Mutating a minibinder against an SGNH esterase

The target is an SGNH hydrolase-type esterase domain-containing protein from Bacillaceae.

Target sequence: MPVLVCFGDCLTAREVDDKGNERLTSRIRGALDEWIVINAGSSPTSRDGVSRFQSDVLSYQPDYVTIFFGTQEACLDYSSDLSEFERNIGYMVNNLPPERVILISPSPVMNEENTNVTNRKIEGYAERIKQLAERFGTRHIDLWQLVHEHRRNSSLYEKDGVQLSGKGYKLITKEVLQSLGRRRKFKPSIKLF

Starting binder: MKEDPFRDDPPSESPESTIERILKQLERRAKGDPGDPSHVEQIQEIYRKIQRFKRRDRRKRKK

Computed backbone of the complex, before any changes:
């Protein structure tokens, strides 16, 4: 039985929203009946991600890991450093087999105030994720590009323009499933018999 | 074929020990965020999935 850890920030955190609708990991888990899918979404920054990487990722000995940071980190006004973000994600990838890592580029935001300024910052983070995926040979979901190319991309968001709607989660779920469907030889972490 | 040098799987760990380790880690995370019922729901879903897998595997052995 394969193990997937979904590692990320509050876009990944929680199984259900305030209305009881499934969020990212519960949708992925429902589609992967013979997998264990673990929600390891929490704090907004890759720096905090490094501090919890051992306990929230490595301790599960996952067969696959999604790594999804950047959108909320770029929105924080902490003198964000693209080099630090790149180092933090690079640390995570360097401690996993690259063929078992799925890097997810941060999504843009659709909040009407400061959208262009915020999205220019997020684009820098998305470019670093793309470069890391190429450099380490990881799997990659270019969510930044997928959202920009989506015909009705505002429908991927809740009214706040930051949280993902059910359509937004469906898009990411579809991409994760497609990425996992690419076959490679591996040994599952769990073998029940 | 080259095995992954970063895999830290203990070769003698039983499937039951692997499951127990996973569930213990999930319970620790739930204690760190007790106001979110999703942690308990996640644990229960994983328990149900493991039990379905065990029943399916037993049927395959009987055939």
């Amino acid at each position: 039985m394969p193990v997937l850890v979904c590692f990320g920030d509050c876009l990944t955190a929680r199984e259900v929203d305030d209305k009881g609708n499934e969020r990212l990991t519960s949708r992925i888990r429902g589609a992967l009946d013979e997998w264990i899918v673990i929600n390891a979404g929490s704090s907004p920054t890759s720096r905090d991600g490094v501090s919890r990487f051992q306990s929230d990722v490595l301790s599960y000995q996952p067969d696959y890991v999604t790594i999804f940071f950047g959108t909320q980190e770029a929105c924080l006004d902490y003198s964000s450093d693209l080099s630090e973000f790149e180092r933090n994600i690079g640390y995570m990838v360097n401690n996993l087999p690259p063929e078992r890592v799925i890097l997810i580029s941060p999504s843009p935001v659709m909040n009407e105030e400061n959208t262009n300024v915020t999205n220019r910052k997020i684009e820098g983070y998305a470019e670093r994720i793309k470069q890391l995926a190429e450099r380490f040979g990881t799997r990659h979901i270019d969510l930044w590009q997928l959202v920009h190319e989506h015909r009705r991309n505002s429908s991927l968001y809740e009214k706040d323009g930051v949280q993902l709607s059910g359509k937004g989660y469906k898009l990411i779920t579809k991409e994760v499933l497609q990425s996992l469907g690419r076959r490679r030889k591996f040994k599952p972490s769990i073998k029940l018999f | 074929m080259k095995e992954d040098p970063f895999r830290d799987d203990p070769p003698s760990e039983s499937p039951e020990s692997t499951i127990e380790r996973i569930l213990k880690q999930l319970e620790r995370r739930a204690k760190g965020d007790p106001g979110d019922p999703s942690h308990v729901e996640q644990i229960q879903e994983i328990y149900r999935k493991i039990q379905r897998f065990k029943r399916r595997d037993r049927r395959k052995r009987k055939k």

All structures here are computed, so every effect on binding is a prediction rather than a measurement.

1. Q: Is the Q42N mutant predicted to bind more tightly than the starting design? A: Yes, more tightly, and it becomes the baseline. The starting design has no reliable placement on the target. Now Asn42, in the binder's second helix, hydrogen-bonds to target Arg29 and the Asn39 backbone while resting against Ile38 and Asn39. Being one carbon shorter may position the amide better.

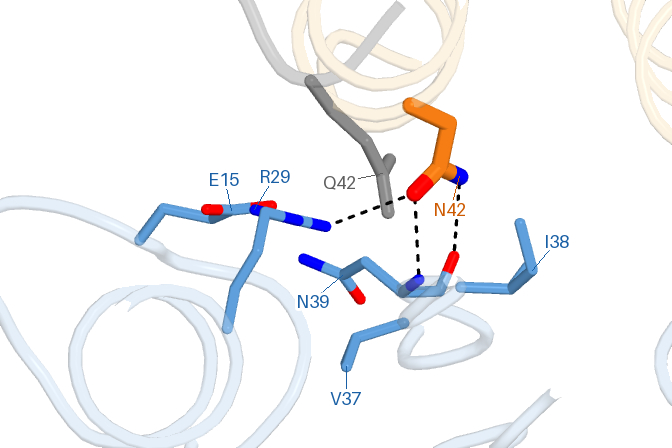
Q42N near target Arg29, Ile38 and Asn39, with the old side chain gray, the new one orange and target residues blue. In every panel, a dashed line is a polar contact in that particular model; only those that persist from model to model count as bonds in the text.

2. Q: Is the binder improved by E3Y, F6Y, I22E and N42M? A: It appears not; predicted binding worsens sharply. The mutant finds no dependable pose. I22E puts a charge where the first helix met target Val3, Ile36, Ile38 and Tyr60, and N42M removes the hydrogen-bonding amide. Either could hurt, though the two loop tyrosines may share the blame.

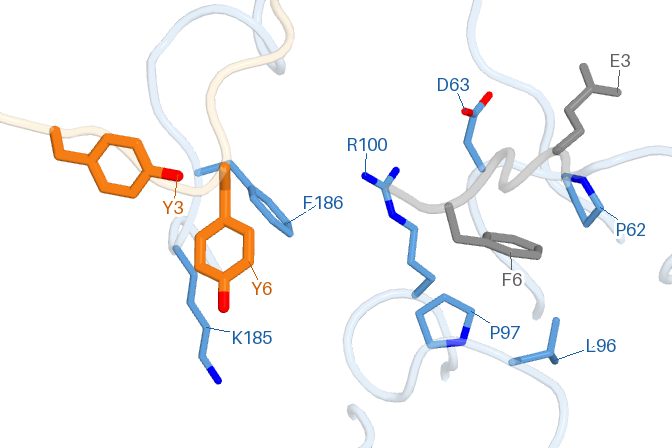
F6Y and E3Y overlaid on the earlier pose, near target Pro62, Asp63 and Pro97.

3. Q: Does the N42W mutant show enhanced predicted affinity over the baseline? A: No, diminished. Its placement becomes uncertain. The bulky indole probably cannot reproduce asparagine's hydrogen bonds to target Arg29 and Asn39.

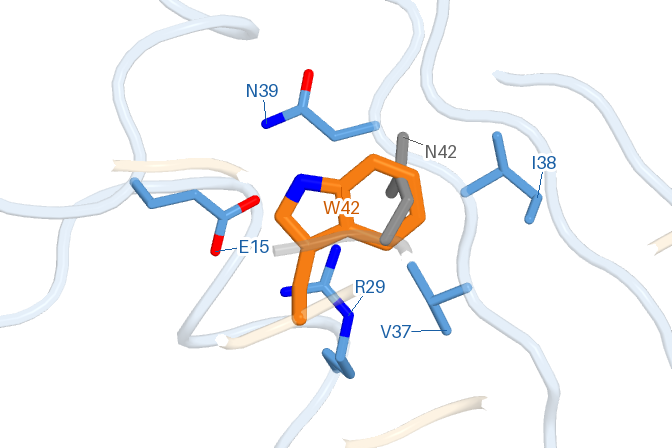
N42W beside target Arg29, Ile38 and Asn39.

4. Q: Is it fair to say that R29E outperforms the baseline in modelled binding? A: No, it underperforms badly. Binder Arg29, in the first helix, forms a salt bridge with target Asp56 and hydrogen-bonds to the Asn39 backbone. Glutamate would likely repel Asp56, which could explain why no convincing pose remains.

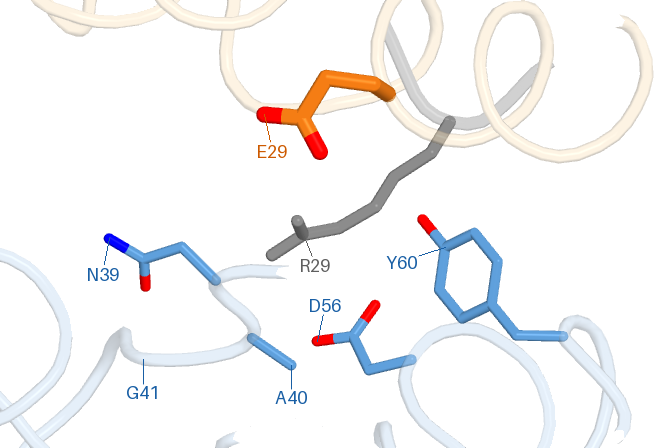
R29E overlaid on the earlier pose, near target Asn39, Asp56 and Tyr60.

5. Q: Does T18K make a better, worse or equivalent binder? A: A worse one, by prediction. Thr18 in the first helix only grazes target Met1, Val3 and Ile36. Lysine bonds to the Met1 backbone, leans on Val3 and pairs with Asp63, but binder Phe53 loses touch with Met1. The new bonds may not repay the cost of bringing a charge near this nonpolar patch.

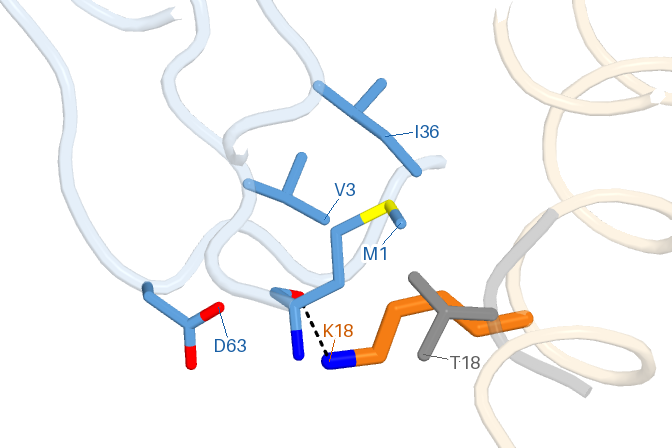
T18K among target Met1, Val3, Ile36 and Asp63.

6. Q: Are R21W, Q25M, R29E and K49R together expected to tighten binding? A: No, they loosen it greatly. The mutant cannot be placed with confidence. It repeats the charge reversal that was damaging alone, so it says little about the other positions: binder Arg21 and Gln25, which meet target Tyr60 and its neighbours, and Lys49, which bonds to the backbone of target Asp33 and Trp35.

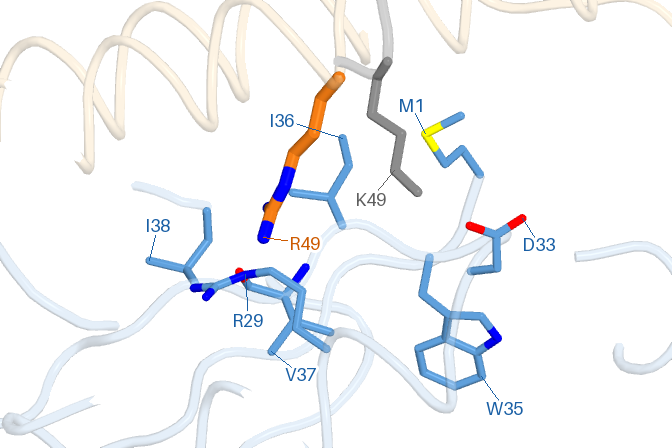
K49R overlaid on the earlier pose, near target Asp33, Trp35 and Ile36.

7. Q: Is the binder improved by E45Y? A: It appears so, with a large predicted gain that makes this the baseline. Glu45 in the second helix merely rests against target Arg29. Tyrosine keeps that contact, extends across Ile36 and Val37, and hydrogen-bonds to the backbone of Trp35 and Val37. A ring tipped with a hydroxyl seems well suited to a strand offering both nonpolar side chains and polar backbone groups.

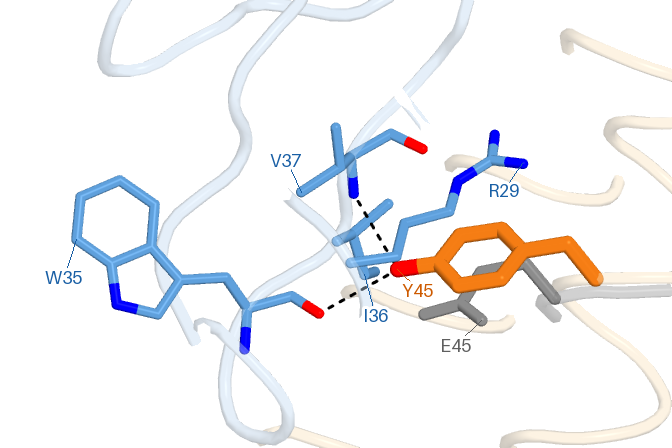
E45Y beside target Arg29, Trp35, Ile36 and Val37.

8. Q: Does P15S enhance computed affinity? A: No, it is comparable, and the baseline stays. Either residue at this first-helix position touches target Met1. Binder Pro37 and Glu41 pick up contacts with target Arg14, to no evident benefit.

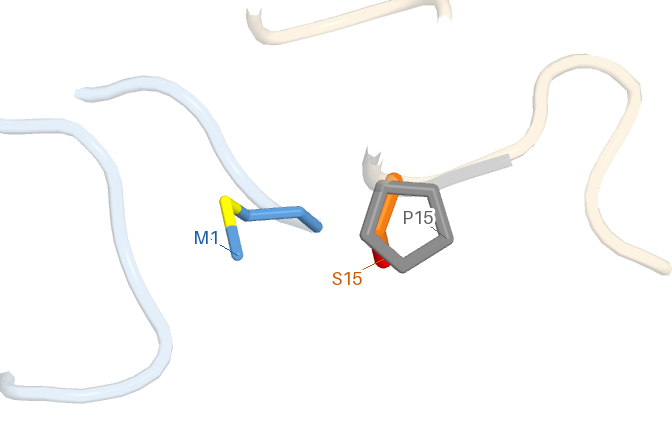
P15S next to target Met1.

9. Q: Does the mutant with P5V, F6L, P15S and R29A outperform the baseline? A: No, it underperforms in predicted binding. The binder adopts a different pose in which none of the four positions holds a steady contact. Loop residues 5 and 6 leave target Pro97 and Tyr64, residue 15 leaves Met1, and residue 29 loses Ser55 and its salt bridge to Asp56. That bridge is a plausible cause, though it is not tested alone here.

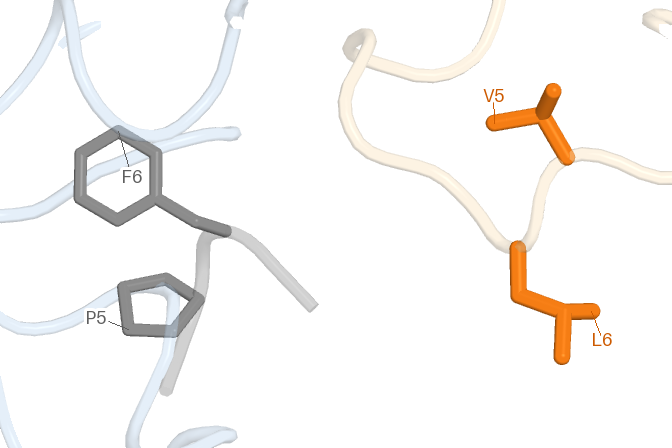
F6L and P5V, with the old binder overlaid on the new pose and no target residue close enough to draw.

10. Q: How does combining D4K, R21N, R29S and K49M rate: better, worse or equivalent? A: Far worse in predicted binding. No reliable pose emerges. Loop residue Asp4 hardly reaches the target, but the other mutations remove long, positive side chains that bond to target Tyr60, Ser55, Asp56, Asp33 and Trp35. Those losses probably add up; methionine, for instance, has much of lysine's reach but no donor at its tip.

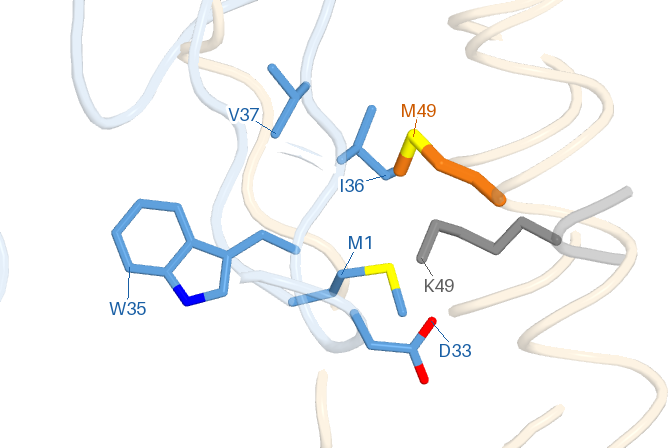
K49M overlaid on the earlier pose, near target Asp33, Trp35 and Ile36.

11. Q: Is the mutant with E3P, T18V, L26A and F53R predicted to bind more tightly? A: Yes, and all four mutations enter the baseline. Arg53 in the second helix forms a salt bridge with target Glu34, where Phe53 had no steady partner. Val18 still touches target Met1, Ala26 keeps Tyr60 but gives up Ile38, and loop position 3 stays unengaged. The new charge pair is an appealing explanation, but the credit belongs to the set.

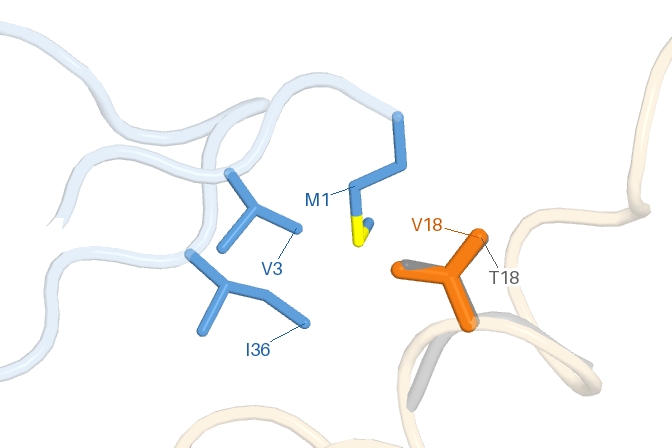
T18V beside target Met1, Val3 and Ile36.

12. Q: Do I19L, E41P, Y45Q and K49E improve the binder? A: It appears not; modelled binding falls steeply. The pose becomes uncertain. Y45Q removes the ring lying across target Ile36 and Val37, and Glu49 cannot donate lysine's hydrogen bonds. Pro41 gives up a salt bridge to target Arg14 and may distort the second helix. All three look riskier than the conservative I19L.

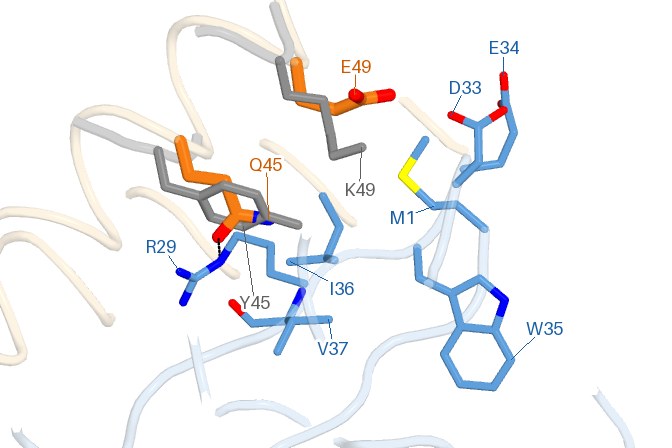
Y45Q and K49E near target Asp33, Trp35, Ile36 and Val37.

13. Q: Do P15V, R21K, Q25S and R29Q enhance predicted affinity? A: No, they diminish it. Val15 still touches target Met1, and Ser25 and Gln29 find hydrogen bonds around Ser55 and Ser59. However, the salt bridge to Asp56 disappears, and Lys21 loses arginine's hold on target Tyr60 and Gln61. Neutral hydrogen bonds may be too little to replace the two arginines.

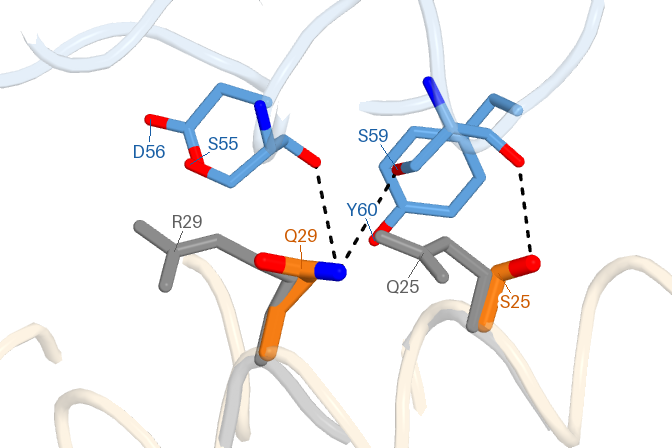
R29Q and Q25S facing target Ser55, Asp56, Ser59 and Tyr60.

14. Q: Can we say that P11Y outperforms the baseline? A: No, predicted binding is on par, so Pro11 stays. This loop position has no lasting contact as proline but reaches target Pro2 as tyrosine, while binder Phe6 gains target Pro62, Leu96 and Pro97. These extra loop contacts apparently count for little.

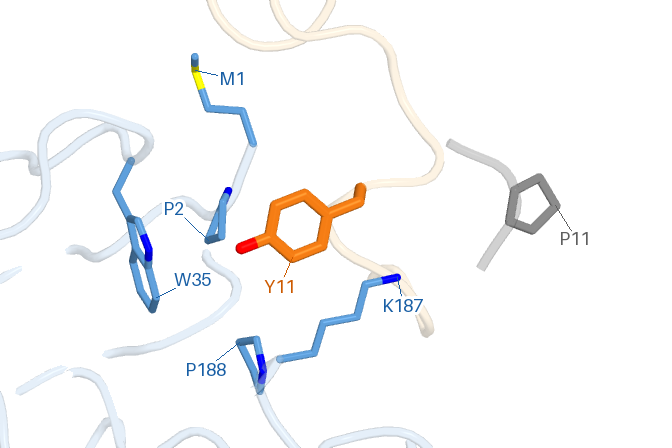
P11Y near target Met1, Pro2 and Trp35, with the old binder overlaid on the new pose.

15. Q: Is the mutant with I19Y, I22K, A26L and R48Q better, worse or equivalent? A: It is a worse binder, by prediction. Tyr19 and Leu26 keep their predecessors' partners, but the pose shifts. Lys22 bonds to the backbone of target Tyr60 while losing Ile38, and Gln48 drops the salt bridge to target Glu15. That loss, or a charge beside nonpolar Val3 and Ile36, could be responsible.

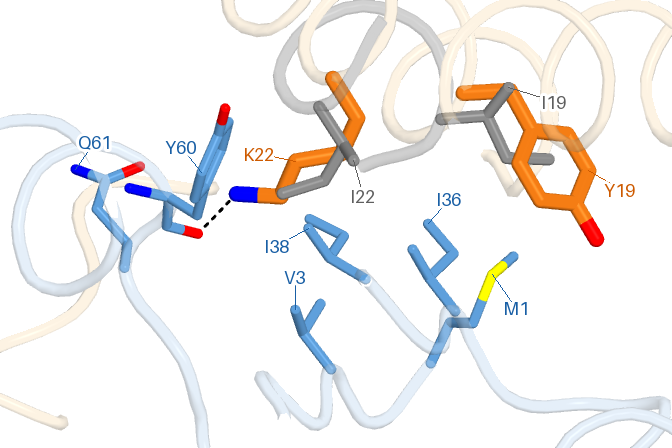
I22K and I19Y among target Met1, Val3, Ile36, Ile38 and Tyr60.

16. Q: With A26G, N42S, Y45W and R52K, is binding expected to be tighter? A: No, much weaker. The binder has no trustworthy placement. Ser42 may be too short to link target Arg29 and Asn39, Trp45 lacks tyrosine's hydroxyl, and Gly26 may loosen the first helix. Lys52 keeps the charge that paired with target Asp33, but the four effects cannot be separated.

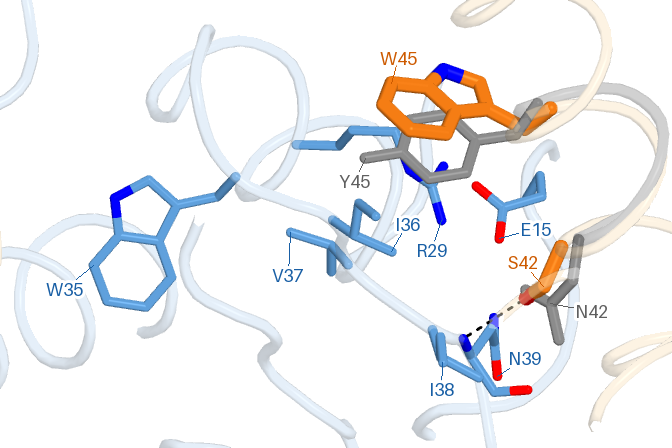
N42S and Y45W near target Arg29, Trp35, Val37 and Asn39.

17. Q: Is the binder improved by S38V? A: It appears not; predicted binding is about the same, and the baseline stays. Ser38, early in the second helix, only brushes target Ala13, Arg14, Asn39 and Gly41. Valine settles against Asn39, but binder Pro37 and Glu41 lose their contacts with target Arg14, including a salt bridge. The gain and losses may cancel.

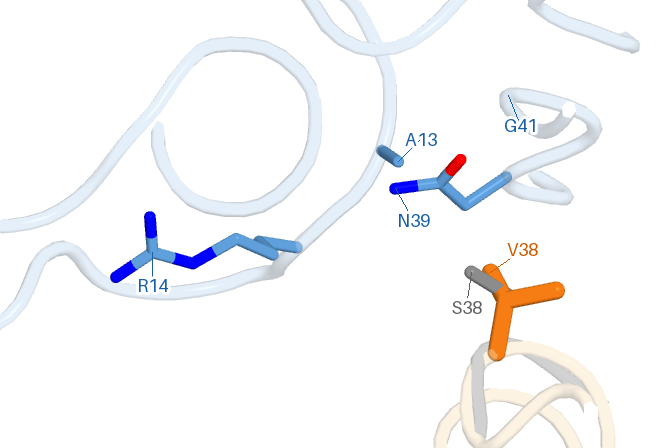
S38V near target Ala13, Arg14, Asn39 and Gly41.

The best design is mutant 11, which carries E3P, T18V, L26A, Q42N, E45Y and F53R. It has a confidently modelled interface and is predicted to bind far better than the start.

Final sequence: MKPDPFRDDPPSESPESVIERILKQAERRAKGDPGDPSHVENIQYIYRKIQRRKRRDRRKRKK

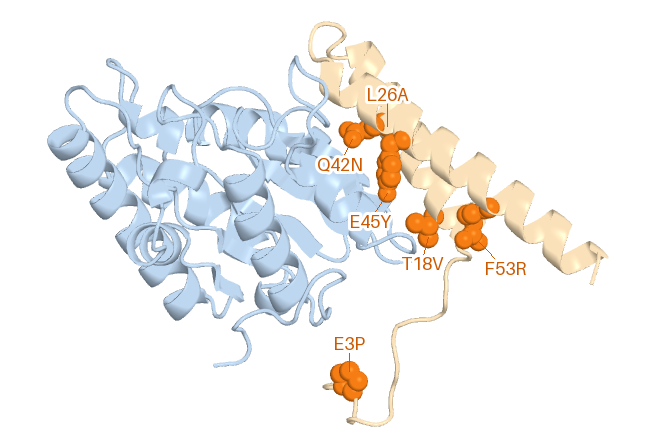
The final complex, with the target pale blue, the binder pale orange and side chains that differ from the start as orange spheres.

What does this target want? The predictions favor two helices gripping the target strand from Ile36 to Asn39. The clearest evidence is for a short amide at binder position 42 and tyrosine at 45, both combining packing with hydrogen bonds to the target's backbone. Position 29 appears to need a positive side chain, here arginine, facing target Asp56.

With less certainty, since the evidence comes from combined mutations, they favor a nonpolar residue at binder position 22 against target Val3, Ile36, Ile38 and Tyr60, and long hydrogen-bond donors at 21 and 49. Binder arginines at 48, 52, 53 and 56 complement target Glu15, Asp33 and Glu34.

The predictions argue against an acid at binder position 29, a bulky ring at 42, lysine at 18 and probably either charge at 22. Extra packing from positions 11 or 38 brings no predicted gain.